# Substitutions in an antibody Fv against the resolvase RusA

The target was the prophage-encoded Holliday junction resolvase RusA from Brevibacterium.

Target sequence: MTELIVDIHKDMWQTANDRTHWARKAKRTKAVRLLANMTARSQKLTVPTPCIAIAQIGYLAADKSRVDVDNAQPTLKAVIDGITDAGAWADDDSKSVGEISYRRGPRSPVKDHYRIHLKFIDQHVPF

Starting Fv, each chain numbered sequentially: VH: EVQLQQSGAELVKPGASVKLSCTASGFTDTYGNFHWVKQRPEQGLEWIGRIQLSNGNTRYDPKFQGKATITADTSSNSAYLQVSSLTSEDTAVYYCARSSPNTHALDYWGQGTSVTVSS VL: DIQMTQTTSSLSASLGDRVTISCRASQDREILVNWYQQKPDGTVKLLIYYGWFLQSGVPSRFSGSGSGTDYSLTISNLEQEDVATYFCQQSFTLPLTFGGGTKLEIK

Structure prediction before any mutation:
């Protein structure tokens, strides 16, 4: 199973409800996108296409993360864009991962960081 | 309190090897990275390489490939730098530093270890 | 490999001044840039990470900016404790590379 783990410092984390000034949001988005690009390249990530993607979100506080799962979408979008920038898709069809299942994962094991753990399930049926 | 404590100064002869140590305290995670950085007298900083604590994987600047070896001992929360075939070019202060997993911002630094290579 | 260049190796300024230290990347693309302070005693600490984010415990008079190939560190209201050498560092690709440093002195 193909996986990517991106640990994102709380200063760069965004939610759909984030009311921060647009310039600060843009800086956070850019940083996450670059971080995901770097992470994908450093492990030589190749994601099968077509695939199903599951995003497990590791939050700082266990009880809080259930309410915020769908609010992770801006940060996850930046991660997906970074994977795309890294050229990690096995085929030139990034649409096969445009819809991603979101789940609360285990509490993040890294201090002051949220965790996005992406799991990609190959939809290519072997013969 | 988070702290990186490095081993003491070394005076060594050309051709020998030296092994420097760095011990972390106050960290609660096992997913961080140790980095080693070289600074020659009155010169800038050079990244040598890093080891990921979670899996033991290392990466080096090509300039140090074969010259430097980075290892770690997770049970003692320590990292080591061995520099082999020492020459006068290896006379430097060697810093250890930490980063979070998959980041390369060096957010904690040790005090540095001076290595002097003298004939 | 991405090389980082700080063309100004030394800089003198007065207390209270606003100082800008520049850093240029060898590739024309967005990258992750960090800034470090090395005190005369050799102590090194992170000031700014990923171009703009202030490290915890660092005074707000420090700020980072830039994009593409050009990045800078700004120190407003210069204080005596800011006497140090400042290094930029790209963290986007391995090997990690530092600028040559800019030594800041108080007149």
């Amino acid at each position: 199973m193909t996986e990517l783990i991106v640990d994102i410092h709380k200063d760069m984390w965004q939610t759909a409800n984030d009311r921060t000034h647009w310039a600060r949001k843009a800086k956070r988005t850019k940083a996450v996108r670059l971080l995901a690009n770097m992470t994908a390249r450093s492990q030589k990530l190749t994601v099968p296409t077509p695939c199903i993607a599951i995003a497990q979100i590791g939050y700082l506080a266990a009880d809080k993360s259930r309410v915020d799962v769908d609010n992770a979408q801006p940060t996850l979008k930046a991660v997906i864009d970074g994977i795309t920038d890294a050229g990690a898709w096995a085929d030139d069809d990034s649409k096969s991962v445009g819809e991603i299942s979101y789940r609360r994962g285990p509490r993040s094991p890294v201090k002051d960081h949220y965790r996005i753990h992406l799991k990609f399930i190959d939809q290519h049926v072997p013969f | 309190e988070v702290q990186l404590q490095q081993s003491g100064a070394e005076l060594v002869k050309p051709g020998a090897s030296v092994k420097l140590s760095c011990t972390a305290s106050g960290f609660t995670d096992t997913y961080g990275n140790f980095h080693w950085v070289k600074q020659r007298p009155e010169q800038g900083l050079e990244w040598i390489g890093r080891i990921q604590l979670s899996n033991g994987n290392t990466r080096y600047d090509p300039k140090f490939q074969g010259k430097a070896t980075i290892t770690a001992d997770t049970s003692s929360n320590s990292a080591y730098l061995q520099v082999s075939s020492l020459t006068s070019e290896d006379t430097a202060v060697y810093y250890c530093a930490r980063s979070s997993p998959n980041t390369h911002a060096l957010d904690y630094w040790g005090q540095g270890t001076s290595v002097t290579v003298s004939s | 490999d991405i090389q980082m260049t700080q063309t100004t190796s030394s800089l003198s300024a007065s207390l209270g001044d606003r100082v800008t230290i520049s850093c240029r990347a060898s590739q024309d693309r967005e990258i992750l840039v960090n800034w470090y302070q090395q005190k005369p005693d050799g102590t090194v600490k992170l000031l700014i990470y990923y171009g703009w984010f202030l490290q915890s415990g660092v005074p707000s008079r420090f700020s980072g900016s830039g994009s593409g190939t050009d990045y800078s560190l700004t120190i407003s209201n210069l204080e005596q404790e800011d006497v140090a050498t400042y290094f930029c560092q790209q963290s986007f690709t391995l090997p990690l590379t530092f600028g040559g440093g800019t030594k800041l002195e108080i007149k």

All structures and binding outcomes here were predicted, not measured.

## Light-chain threonine 93 to aspartate

Light-chain Thr93 only grazed the target's Arg41. When aspartate was introduced into the starting design, predicted binding improved. Asp93 formed a salt bridge with Arg41, the likely source of the gain, and was carried forward.

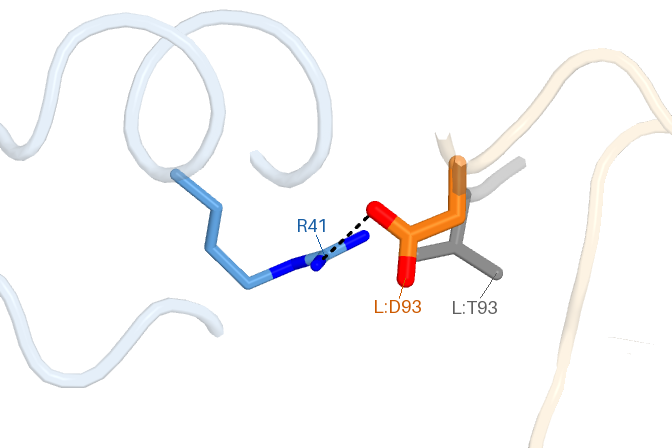
Light-chain threonine 93 to aspartate beside Arg41, with the old side chain gray, the new one orange and the target blue. Only one of the repeated predictions is pictured each time, with dashes for its possible hydrogen bonds; the discussion ignores those that don't recur across predictions.

## Heavy-chain asparagine 102 to glycine, light-chain tyrosine 49 to aspartate

Heavy-chain Asn102 lay against the target's Asp7, and light-chain Tyr49 hydrogen-bonded to its His9 and Asp11. The variant was predicted to bind more avidly than the best design so far, and both substitutions were kept.

The pose shifted: Gly102 hydrogen-bonded backbone to backbone with Asp7, and heavy-chain Asp29 gained a salt bridge to the target's Arg115, while Asp49 made little contact. Glycine may have let the loop approach the target's strand, though neither substitution was tested alone.

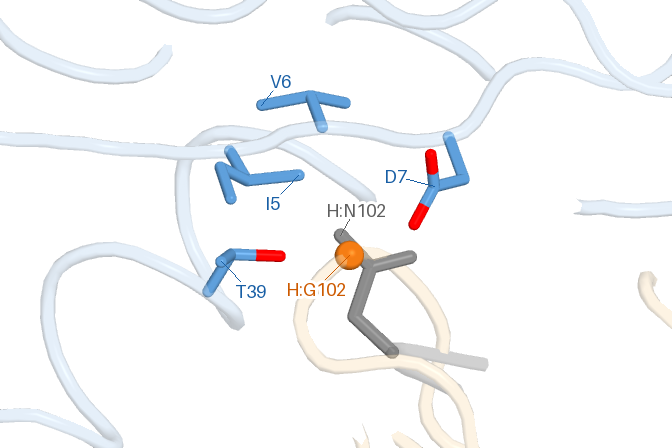
Heavy-chain asparagine 102 to glycine, near the target's Asp7 and Thr39.

## Heavy-chain arginine 50 to isoleucine, light-chain phenylalanine 92 to glutamine

Heavy-chain Arg50 hydrogen-bonded to the backbone of the target's Ser42; light-chain Phe92 leaned on its Arg41 and made a backbone hydrogen bond there. In the model, this looked like a far worse binder than the best design so far. It could not be placed reliably, so the cause was unclear, but isoleucine cannot replace arginine's hydrogen bond and glutamine lacks an aromatic face.

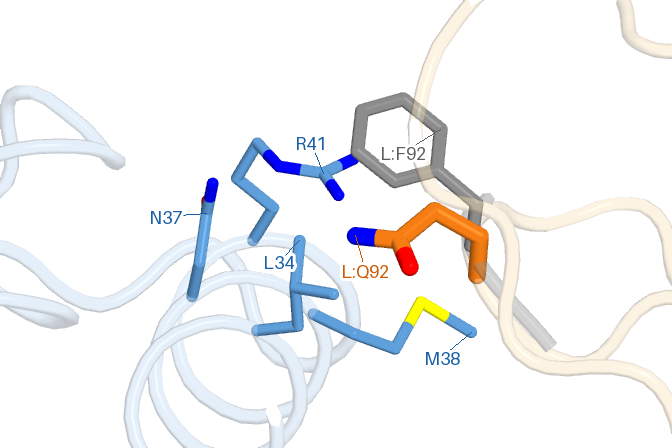
Light-chain phenylalanine 92 to glutamine, overlaid on the earlier pose by the target's Leu34 and Arg41.

## Light-chain aspartate 49 to tyrosine, phenylalanine 53 to isoleucine

Light-chain Asp49 scarcely reached the target's His9 and His113, while Phe53 covered its His9, Asp11 and Met12. Our model estimated that the pair boosted binding, and it became the best design so far.

The restored Tyr49 contacted both histidines and hydrogen-bonded to His113. Ile53 kept His9 and Met12, and light-chain Trp52 now reached Met12 too. Better packing around these residues was a plausible explanation, with the credit shared.

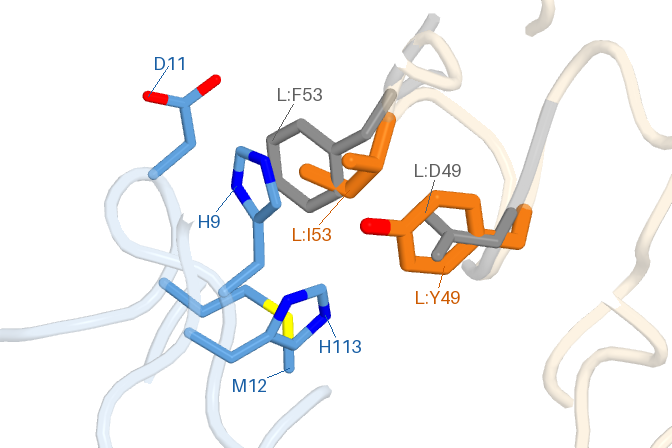
Light-chain aspartate 49 to tyrosine and phenylalanine 53 to isoleucine, by the target's His9, Met12 and His113.

## Heavy-chain proline 101 to leucine, histidine 104 to proline

Heavy-chain Pro101 rested on the target's Ile5, and His104 lay across its Met38 and Thr39, hydrogen-bonding to the latter. With both substitutions, the modelled Fv appeared to bind less tightly. Leu101 left Ile5, and Pro104 only brushed Met38. Proline cannot offer histidine's hydrogen bond, and moving a proline may also have reshaped the loop.

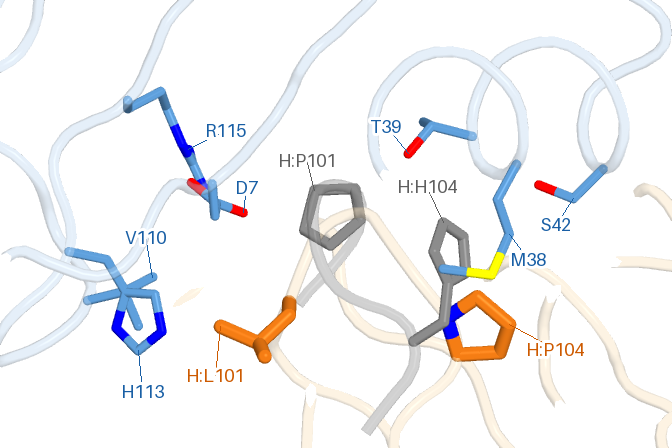
Heavy-chain proline 101 to leucine and histidine 104 to proline, near the target's Asp7, Met38 and Thr39.

## Light-chain serine 91 to alanine, phenylalanine 92 to tyrosine

Light-chain Ser91 grazed the target's Met38, and Phe92 touched its Leu34 and Arg41. Predicted binding strength seemed level with the best design so far, which was retained. Ala91 remained marginal; Tyr92 lost Leu34 but preserved the packing and backbone hydrogen bond at Arg41, suggesting that either ring would serve.

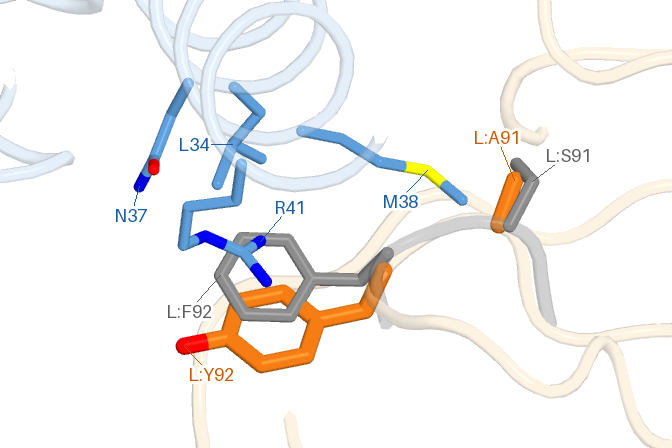
Light-chain serine 91 to alanine and phenylalanine 92 to tyrosine, by the target's Leu34, Met38 and Arg41.

## Heavy-chain glycine 102 to serine, light-chain isoleucine 53 to phenylalanine

Heavy-chain Gly102 paired with the backbone of the target's Asp7, and light-chain Ile53 contacted its His9 and Met12. When these substitutions were introduced, predicted binding weakened sharply.

Ser102 still hydrogen-bonded to Asp7, but the backbone pairing disappeared, and Phe53 moved off His9 toward the target's Asp11 and Ala31. Phenylalanine had been accommodated alongside glycine earlier, so crowding by serine was a reasonable, unproven suspect.

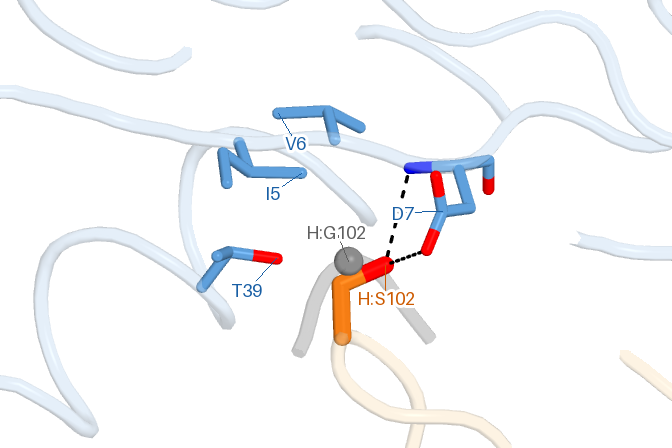
Heavy-chain glycine 102 to serine, near the target's Asp7 and Thr39.

## Light-chain serine 56 to glutamate, aspartate 93 to tryptophan

Light-chain Ser56 hydrogen-bonded to the target's Lys111, and Asp93 held the salt bridge to its Arg41. The variant was expected to bind far less avidly than the best design so far.

Glu56 paired with Lys111 but approached the target's like-charged Asp112. Trp93 lay against Arg41 without complementing its charge, and light-chain Leu32 lost the target's Ala31 and Leu35. Both electrostatic changes could have contributed.

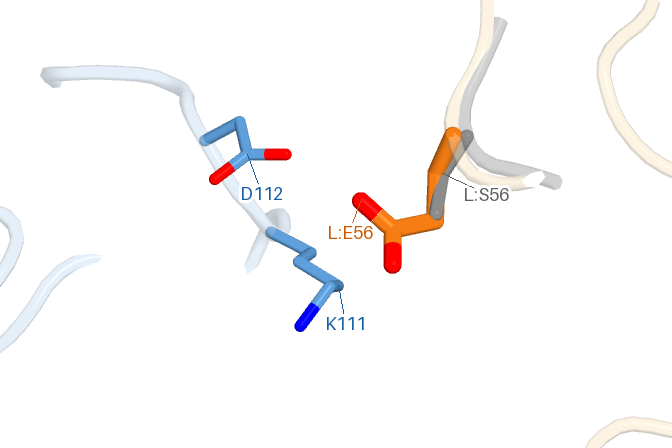
Light-chain serine 56 to glutamate, beside the target's Lys111 and Asp112.

## Heavy-chain serine 100 to threonine

Heavy-chain Ser100 hydrogen-bonded to the target's Asp7. The threonine variant looked like neither a better nor a worse binder in the prediction, and was not kept. Its hydroxyl preserved the bond, and a new contact with the target's Val110 apparently added little.

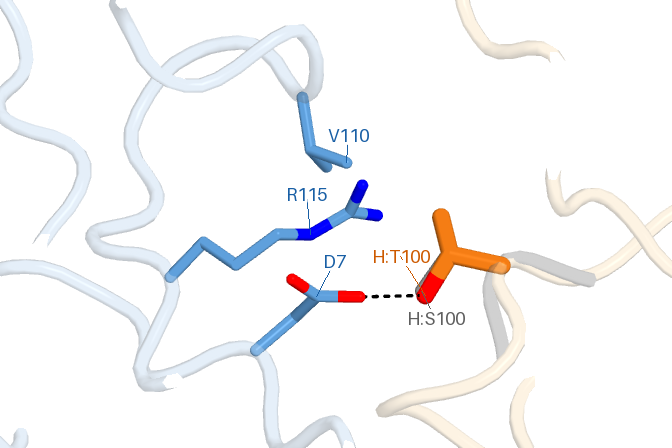
Heavy-chain serine 100 to threonine, near the target's Asp7 and Val110.

## Light-chain tyrosine 49 to phenylalanine, isoleucine 53 to leucine

Light-chain Tyr49 contacted the target's His9 and His113, and Ile53 its His9 and Met12. Our model estimated that the pair left binding essentially unchanged, and neither was adopted. Both new side chains kept the same neighbors; the hydrogen bond to His113 vanished, so it was probably dispensable.

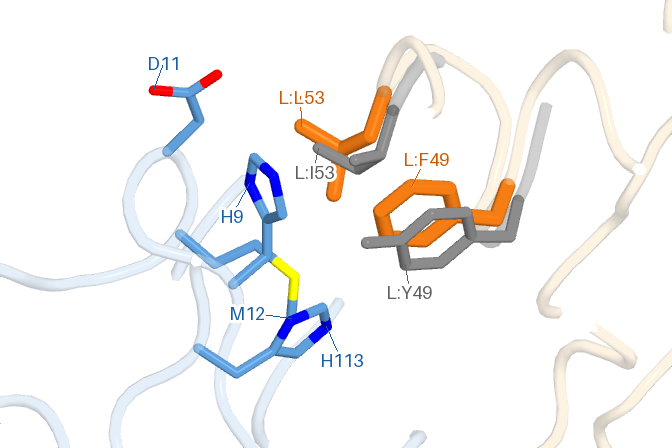
Light-chain tyrosine 49 to phenylalanine and isoleucine 53 to leucine, by the target's His9, Met12 and His113.

## Light-chain tyrosine 49 to aspartate, leucine 96 to phenylalanine

Light-chain Tyr49 lay against the target's His9 and His113, while Leu96 hardly met its Met38. With these substitutions, the modelled Fv appeared to bind just as tightly, so the best design so far stood. Asp49 largely lost the histidines, whereas Phe96 settled against Met38. Either the effects cancelled or neither position mattered much.

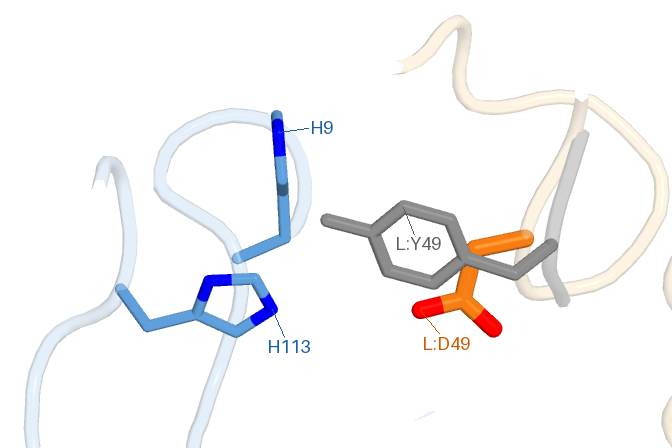
Light-chain tyrosine 49 to aspartate, near the target's His9 and His113.

## Heavy-chain serine 100 to valine, light-chain tryptophan 52 to asparagine

Heavy-chain Ser100 hydrogen-bonded to the target's Asp7, and light-chain Trp52 spanned its Met12, Lys27 and Ala31. Computed binding strength seemed lower than for the best design so far.

Val100 touched the target's Val110 but had no hydroxyl for Asp7, and heavy-chain Gly102 lost its bonds there too. Asn52 only skimmed Lys27, presumably too small to replace the indole. Either loss could have been responsible.

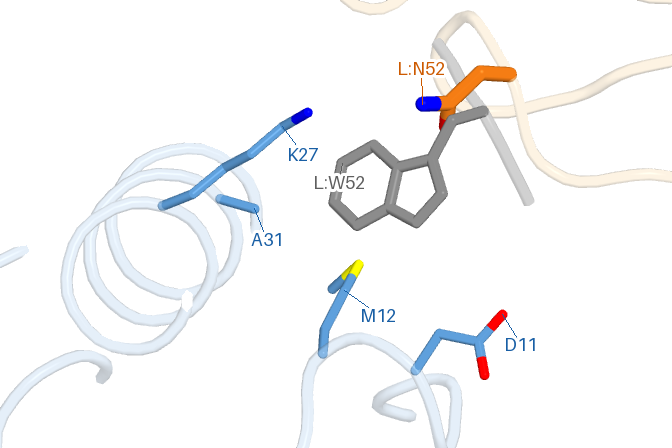
Light-chain tryptophan 52 to asparagine, by the target's Met12, Lys27 and Ala31.

## Heavy-chain proline 101 to isoleucine

Heavy-chain Pro101 rested on the target's Ile5. When isoleucine was introduced, predicted binding was essentially unchanged, and proline stayed. Ile101 kept the Ile5 contact, suggesting that nonpolar packing mattered more here than proline's rigidity.

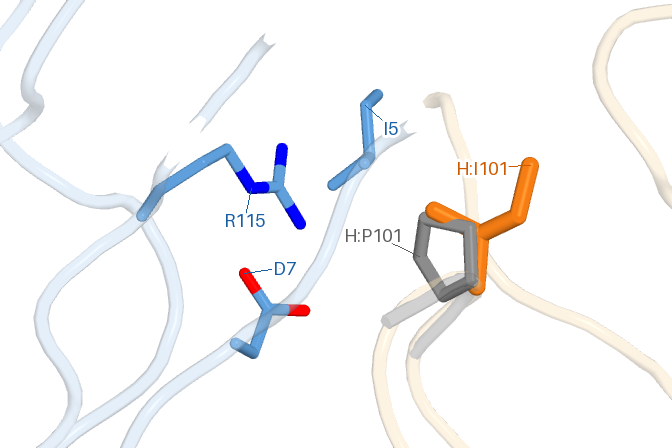
Heavy-chain proline 101 to isoleucine, near the target's Ile5 and Asp7.

## Heavy-chain glycine 102 to tryptophan, light-chain tryptophan 52 to glutamate

Heavy-chain Gly102 paired with the target's Asp7, and light-chain Trp52 covered its Met12, Lys27 and Ala31. The variant was predicted to bind far less avidly than the best design so far, and no trustworthy complex emerged. Tryptophan may have obstructed the backbone pairing, while glutamate put charge against a largely nonpolar patch.

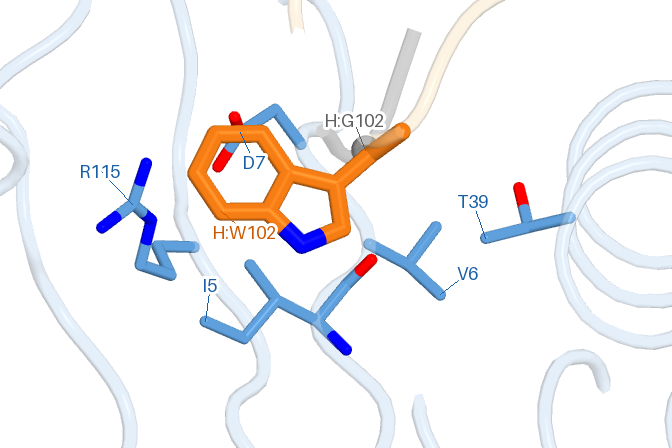
Heavy-chain glycine 102 to tryptophan, with the target's Ile5, Asp7 and Thr39.

## What this target wants from a binder

The best design overall carried heavy-chain Gly102 and light-chain Ile53 and Asp93, with light-chain Tyr49 restored. It was predicted, with a confidently modelled interface, to bind far better than the starting Fv.

Final sequence: VH: EVQLQQSGAELVKPGASVKLSCTASGFTDTYGNFHWVKQRPEQGLEWIGRIQLSNGNTRYDPKFQGKATITADTSSNSAYLQVSSLTSEDTAVYYCARSSPGTHALDYWGQGTSVTVSS VL: DIQMTQTTSSLSASLGDRVTISCRASQDREILVNWYQQKPDGTVKLLIYYGWILQSGVPSRFSGSGSGTDYSLTISNLEQEDVATYFCQQSFDLPLTFGGGTKLEIK

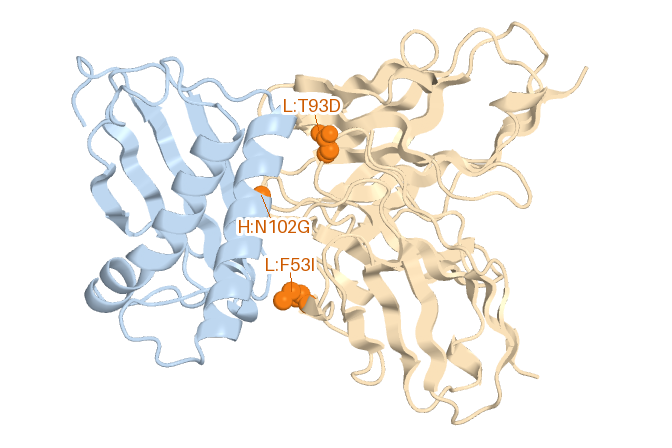
The final complex, with the target pale blue, the Fv pale orange and side chains differing from the start as orange spheres.

On the heavy chain, the predictions favored glycine at 102 and a small hydroxyl side chain at 100, both engaging the target's Asp7. They also favored proline or isoleucine at 101 against its Ile5, His104 at its Met38 and Thr39, and Arg50 at its Ser42.

On the light chain, they favored aspartate at 93 and an aromatic ring at 92, both at the target's Arg41, with tryptophan at 52 and a branched aliphatic residue at 53 over its Met12. Position 49 appeared tolerant.

They disfavored enlarging heavy-chain Gly102, putting proline at heavy-chain 104, replacing light-chain Trp52 or Phe92 with polar residues, and giving up the salt bridge to Arg41, although each warning came from paired substitutions.